# Fitting a minibinder to an H-NS-like domain protein

The surface this binder covers has two parts: a helical patch of valines, leucines and a tryptophan, and an extended, proline-containing loop with backbone available for hydrogen bonding. It belongs to a Burkholderiales protein containing a C-terminal domain like that of the DNA-binding protein H-NS.

Target sequence: MRTAEQEAVLRSVRKLVAFWQITADELAGIPEPVRVQEPVRVPVLKYRHPRTGETWDGEGAQPTWLREALTRQGYTVEELRLPQSESASEA

Starting binder, 92 residues: SRIEIRAYEYYNEYFLYDKNGNEVVYIRLERDFRYRIETSDPRLRLPERQSRDKLNKIIFNKSLFSREEVWEIMTYLIAARMILARRIIESQ

Structure prediction before any mutation:
């Protein structure tokens, strides 16, 4: 059930369309959207542990394996960074 | 003339083709309710667009409707604009 404020906004939307003199029959003639199937998107991985294979996409909190690799296991960031992840983004 | 609508996960595309198959209007509506309209035909640029954009911002920024309800309102308004554009190109 809609509130009086919601009804007032919907009336304003309908008045905008009526200003253009568009009929309900014309609106009913609009085609149904065609759903476009998008390719499966693989997360863009930025880091990978060379021994365990653990990965990270660079988003959110740093994983424990990455911190330990850098601090206790003696890896450098360049050893853990995946070289191809920079080319996967669109602008 | 023909209207085509394509639905993607994060946006919809709306196309108007003239009777020769040329694209004369393109509209893209994002799931965050940003949109753009592309046309080279000056008859298809409505002079009151900016005031209508203010109404759309009020609808989007208020908590009166769910995101899906806002989406339905926005797609309704875009359909109306596509019909108006079609009417204009067919009136030649």
């Amino acid at each position: 059930m809609r509130t009086a404020e919601q009804e007032a906004v919907l009336r304003s939307v309908r008045k905008l369309v009526a200003f253009w003199q568009i009929t309900a029959d014309e609106l009913a003639g609009i085609p149904e959207p065609v759903r476009v199937q998008e390719p499966v998107r693989v997360p863009v991985l930025k880091y990978r542990h060379p021994r365990t294979g653990e990965t990270w996409d660079g988003e959110g909190a740093q994983p424990t394996w990455l911190r330990e690799a850098l601090t206790r296991q003696g890896y450098t960031v360049e050893e853990l960074r995946l070289p191809q992840s920079e080319s996967a983004s669109e602008a | 003339s023909r209207i085509e609508i394509r639905a993607y996960e994060y946006y919809n595309e709306y196309f108007l083709y003239d009777k020769n198959g040329n694209e004369v209007v393109y509209i893209r509506l994002e799931r965050d309710f940003r949109y753009r309209i592309e046309t080279s035909d000056p008859r298809l640029r409505l002079p009151e667009r900016q005031s209508r954009d203010k109404l759309n911002k009020i609808i989007f920024n208020k908590s009166l409707f769910s995101r899906e309800e806002v989406w339905e309102i926005m797609t309704y308004l875009i359909a109306a604009r596509m019909i108006l554009a079609r009417r204009i190109i067919e009136s030649q």

The binder's first strand pairs with target Val34 and Val36. Its second helix lies across the hydrophobic patch from target Leu10 to Ile30, and the loop before that helix meets the target's N-terminal end. All structures and binding outcomes here are computed, and none has been tested by experiment. Each round makes one change to the best binder so far, called the reference.

## Round 1

Tyrosine in place of Ala80, in the binder's second helix, is predicted to bind worse. The alanine sits against target Val17 and Trp20, and the variant cannot be placed reliably. A ring probably needs more room than this methyl group occupies.

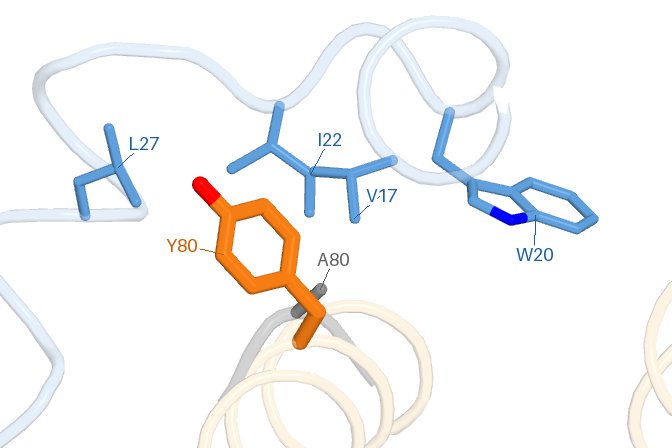
Tyrosine (orange) in place of Ala80 (gray), with target Val17, Trp20, Ile22 and Leu27 (blue). Only one of the repeated predictions is pictured each time, with dashes for its possible hydrogen bonds; the text follows the consensus of the predictions, so the two can differ.

## Round 2

With aspartate in place of Leu77, a turn earlier in that helix, predicted affinity decreases. The leucine touches target Val13, while the variant has no dependable binding geometry. Burying a carboxylate against valine would cost it its water without supplying a polar partner.

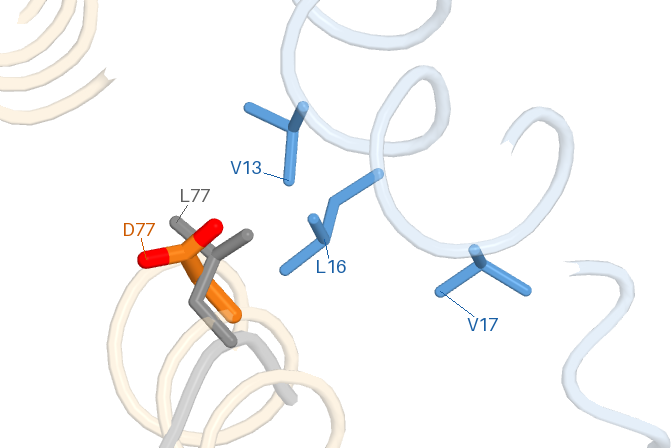
Aspartate in place of Leu77, with target Val13, Leu16 and Val17.

## Round 3

Leucine in place of Phe65, in the loop between the binder's helices, is predicted to be harmful. The ring rests on target Gln6, Val9 and Leu10. With leucine the docking becomes uncertain, which suggests that hydrophobicity alone is not enough here.

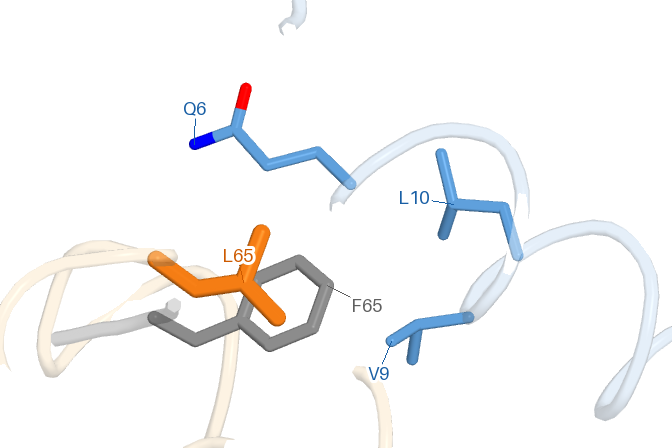
Leucine in place of Phe65, with target Gln6, Val9 and Leu10.

## Round 4

Predicted affinity decreases with serine in place of Tyr8, just past the binder's first strand. The tyrosine lies against target Val36 and Glu38, and the variant yields no trustworthy complex. Serine keeps a hydroxyl but may be too short to cover the end of the strand pairing.

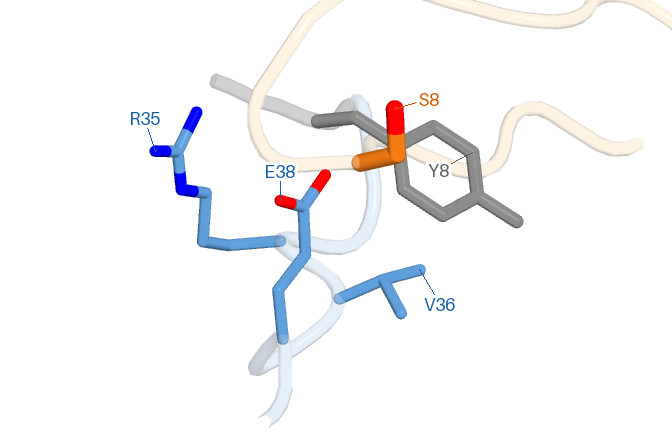
Serine in place of Tyr8, overlaid on the reference pose, with target Arg35, Val36 and Glu38.

## Round 5

Alanine in place of Tyr8 is also predicted to bind worse. Again the binder's position is unresolved. Since a polar and a nonpolar small residue fare alike, the starting design seems to depend on the ring's contact with target Val36 and Glu38.

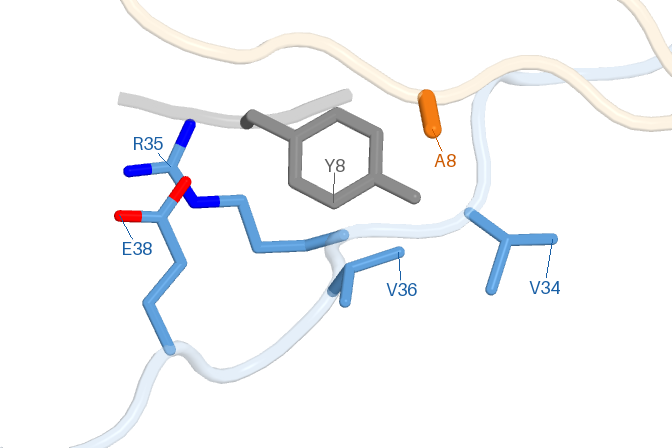
Alanine in place of Tyr8, overlaid on the reference pose, with target Val34, Arg35, Val36 and Glu38.

## Round 6

With methionine in place of Phe65, predicted affinity decreases. No reliable arrangement emerges, so the new contacts are unknown. A flexible chain may be a poor substitute for a broad, rigid ring over target Gln6, Val9 and Leu10.

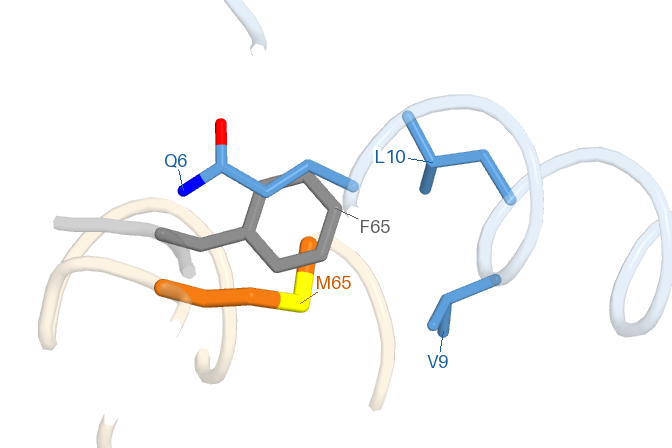
Methionine in place of Phe65, with target Gln6, Val9 and Leu10.

## Round 7

Glutamine in place of Ala80 is predicted to be harmful. As with tyrosine, the binding mode is left in doubt. Both replacements are larger and more polar than alanine, consistent with a tight, nonpolar space beside target Val17 and Trp20.

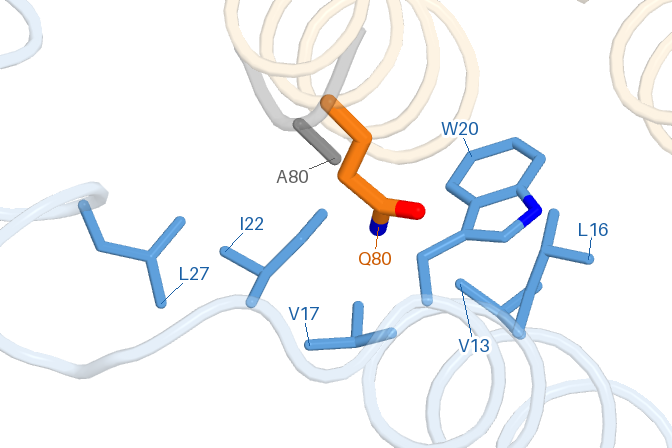
Glutamine in place of Ala80, with target Val17, Trp20, Ile22 and their neighbours.

## Round 8

With isoleucine in place of Lys54, in the binder's first helix, predicted affinity increases. The lysine has no persistent partner, whereas isoleucine meets target Ser12 and Val13, plausibly extending the hydrophobic interface. Elsewhere, binder Leu64 gains packing against target Gln6, and binder Ala80 loses target Val17. This variant becomes the reference.

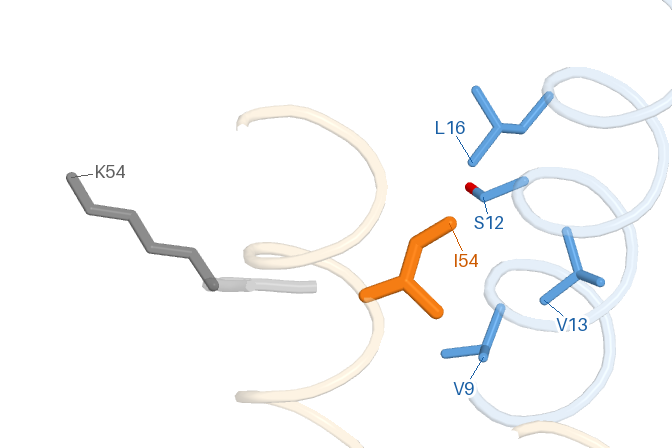
Isoleucine in place of Lys54, the old binder overlaid on the new pose, with target Val9, Ser12, Val13 and Leu16.

## Round 9

Alanine in place of Phe65 is predicted to bind worse than the new reference. It only grazes target Gln6 and gives up Val9 and Leu10. Contacts appear elsewhere, including a salt bridge from binder Glu69 to target Arg2, but apparently do not make up for the ring.

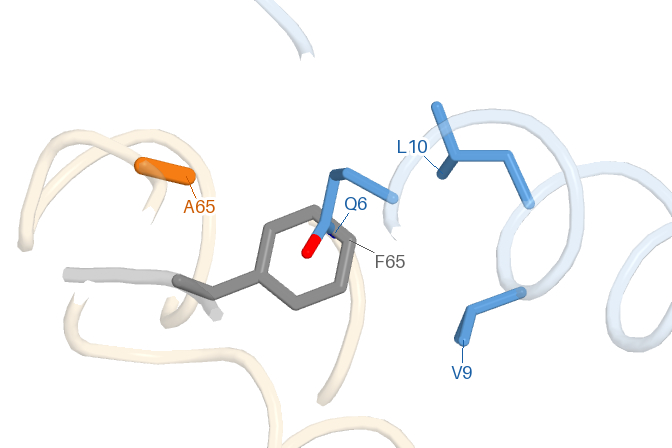
Alanine in place of Phe65, with target Gln6, Val9 and Leu10.

## Round 10

Phenylalanine in place of Ile58, in the first helix, is predicted to be harmful. Isoleucine only brushes target Val9, while the ring engages both Val9 and Val13. Among other shifts, however, binder Ile54 loses target Ser12 and Val13, so the larger residue may gain its contacts at its neighbour's expense.

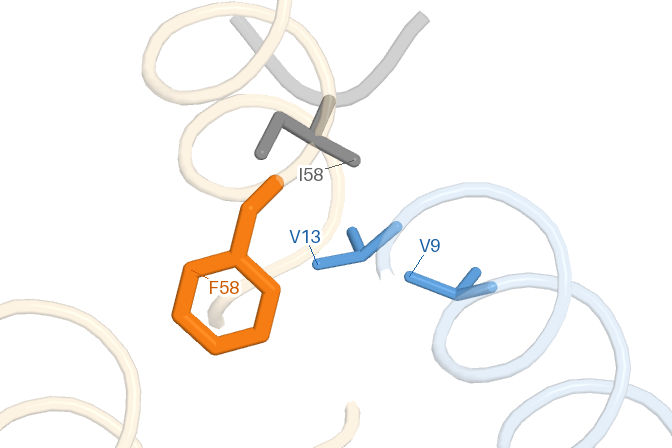
Phenylalanine in place of Ile58, with target Val9 and Val13.

## Round 11

With phenylalanine in place of Glu9, in the loop after the first strand, predicted affinity decreases sharply. Neither residue holds a lasting contact with the target. The binder's first helix gains contacts, but its Ala7 loses the backbone hydrogen bond to target Val36. Disturbed strand pairing is a possible, indirect explanation.

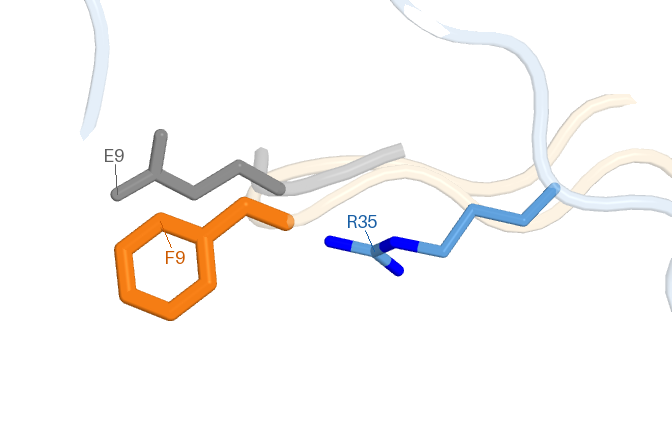
Phenylalanine in place of Glu9, the old binder overlaid on the new pose, with target Arg35.

## Round 12

Glutamine in place of Tyr76, in the second helix, is predicted to bind far worse. Tyrosine spans target Val13, Val17 and Leu27, and glutamine keeps no stable contact at all. The ring likely provides a broad nonpolar bridge between the target's helices that an amide cannot.

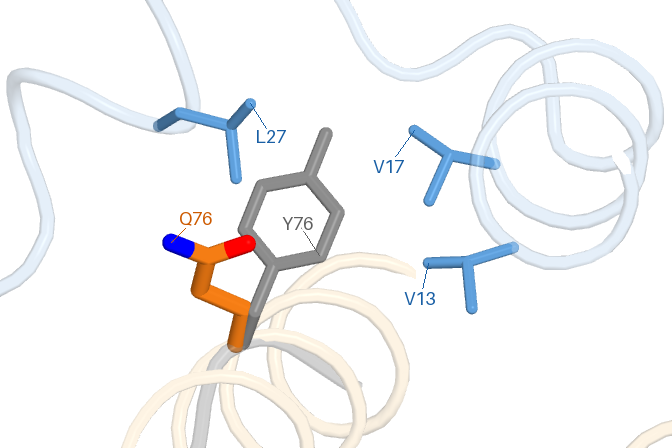
Glutamine in place of Tyr76, with target Val13, Val17 and Leu27.

## Round 13

Predicted affinity decreases with leucine in place of Ile5, in the first strand. Leucine retains the contact with target Pro33 and the backbone hydrogen bond to Val34, and adds Ile30 and Pro31. The contacts do not explain the result, though isoleucine's greater preference for strands might.

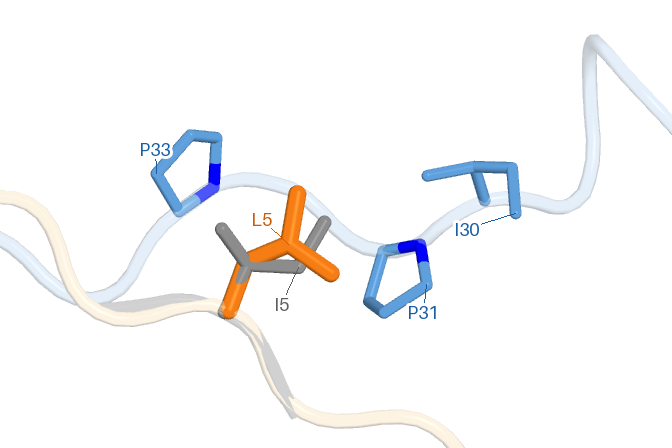
Leucine in place of Ile5, with target Ile30, Pro31 and Pro33.

## Round 14

Lysine in place of Glu9 is predicted to be harmless, with no real gain, so the reference stays. The glutamate has no regular target partner, and lysine only skims target Glu38. Tolerance of a charge reversal suggests that round 11 reflects the added phenylalanine more than the missing acid.

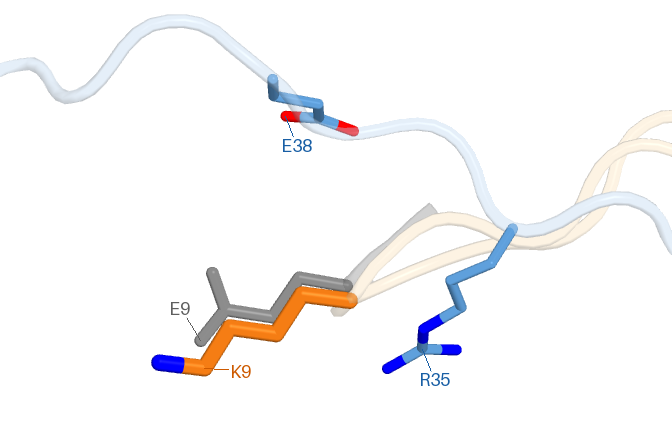
Lysine in place of Glu9, with target Arg35 and Glu38.

## Round 15

Alanine in place of Tyr8, now in a binder carrying Ile54, leaves predicted affinity about the same and is not kept. In this reference the tyrosine engages only target Val36, and alanine makes glancing contact with Val36 and Glu38. The same change is predicted to be harmful in round 5, so Ile54 may have reduced the binder's dependence on this ring.

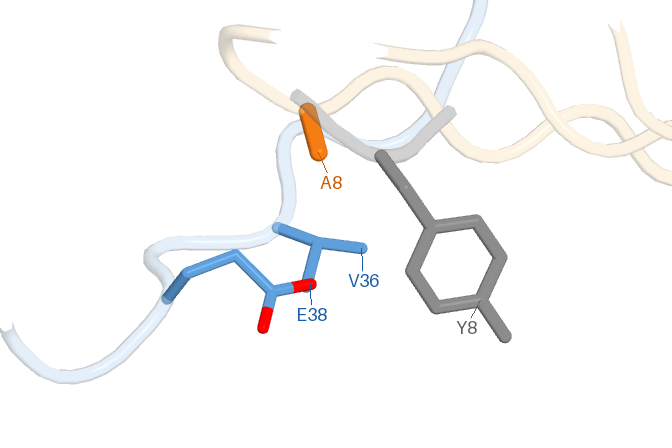
Alanine in place of Tyr8, with target Val36 and Glu38.

## Round 16

Lysine in place of Leu77 is predicted to be very harmful. Leucine contacts target Val13, while the variant finds no convincing placement. With both charges now disfavored, the likely requirement is a nonpolar side chain.

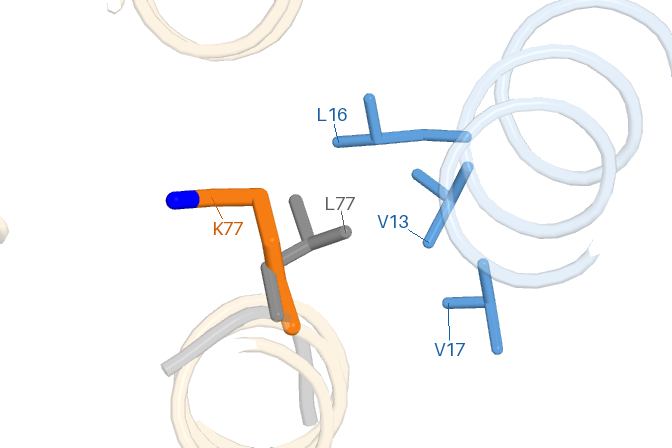
Lysine in place of Leu77, with target Val13, Leu16 and Val17.

## Round 17

With lysine in place of Ala79, in the second helix, predicted affinity increases greatly. Both residues touch target Ile30, and lysine can lay its methylenes on such a surface while keeping its charge in water. Binder Ile3 now reaches Ile30 too, and binder Gln50 and Lys57 form hydrogen bonds to target Trp20 and Ser12, respectively. Binder Leu64 and Leu77 lose their packing against target Gln6 and Val13. The gain may come from this wider resettling, and the variant becomes the reference.

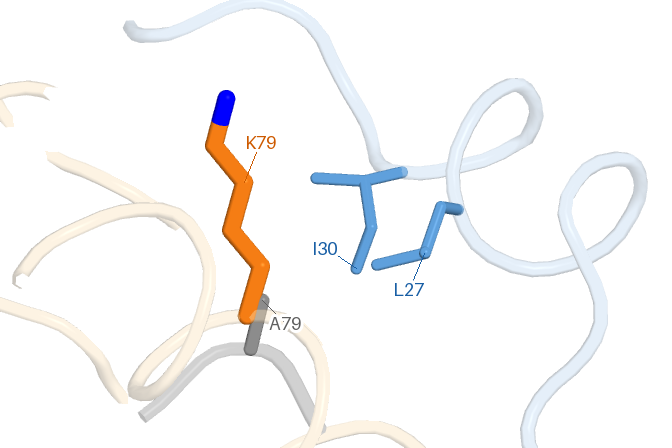
Lysine in place of Ala79, with target Leu27 and Ile30.

## Round 18

Methionine in place of Tyr76 is predicted to bind much worse. It keeps target Val13 but loses Val17 and Leu27, and binder Ile3, Gln50 and Ile54 also shed contacts. Taken with the glutamine result, this points to the ring's size and shape mattering beyond simple hydrophobicity.

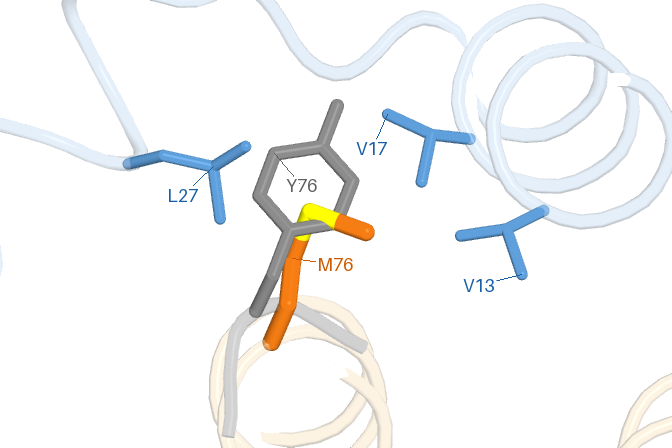
Methionine in place of Tyr76, with target Val13, Val17 and Leu27.

## Round 19

Predicted affinity decreases with alanine in place of Gln50, in the first helix. Alanine still touches target Leu16 but cannot make glutamine's hydrogen bond to Trp20. Among other shifts, binder Ile54 loses target Leu16 and binder Lys57 loses its bond to target Ser12, so the glutamine may help seat this helix.

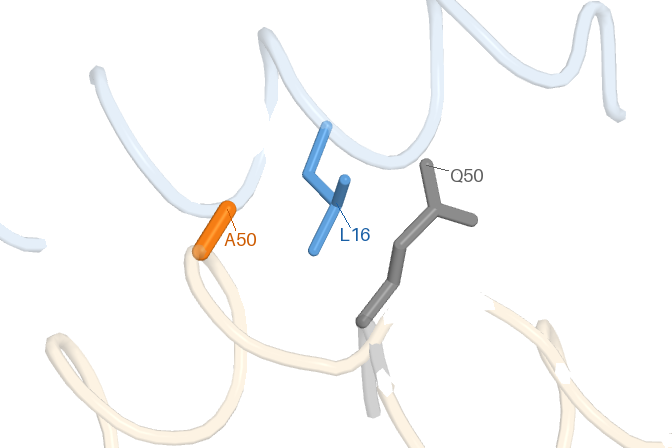
Alanine in place of Gln50, the old binder overlaid on the new pose, with target Leu16.

## The final design

The best design carries isoleucine in place of Lys54 and lysine in place of Ala79. It is predicted to bind far better than the start, with a confidently modelled interface.

Final sequence: SRIEIRAYEYYNEYFLYDKNGNEVVYIRLERDFRYRIETSDPRLRLPERQSRDILNKIIFNKSLFSREEVWEIMTYLIKARMILARRIIESQ

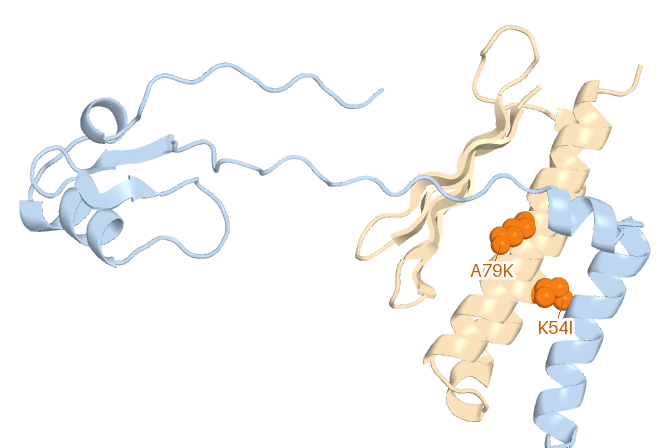
The final complex, with the target pale blue, the binder pale orange and the changed side chains, Ile54 and Lys79, as orange spheres.

## What this target wants

The predictions favor a hydrophobic centre built on the binder's aromatic rings: Phe65 over target Val9 and Leu10, and Tyr76 across target Val13, Val17 and Leu27. Around them they favor nonpolar Leu77, small Ala80 and branched Ile54. Toward the edges they prefer longer polar side chains, with binder Lys79 beside target Ile30 and binder Gln50 bonded to target Trp20.

Binder Ile5 and Ala7 hold the target's loop through backbone pairing with Val34 and Val36. Binder Ile83, Leu84 and Arg87 cover the region around target Trp20 and Glu26, although no round tests them.

The predictions argue against charge at binder position 77, bulk at 80, phenylalanine at 9 or 58, leucine at 5, and removing either central ring. Tyr8 appears dispensable once Ile54 is present. Extra contacts at one position are a poor guide on their own, so judge each change by what happens across the whole modelled interface.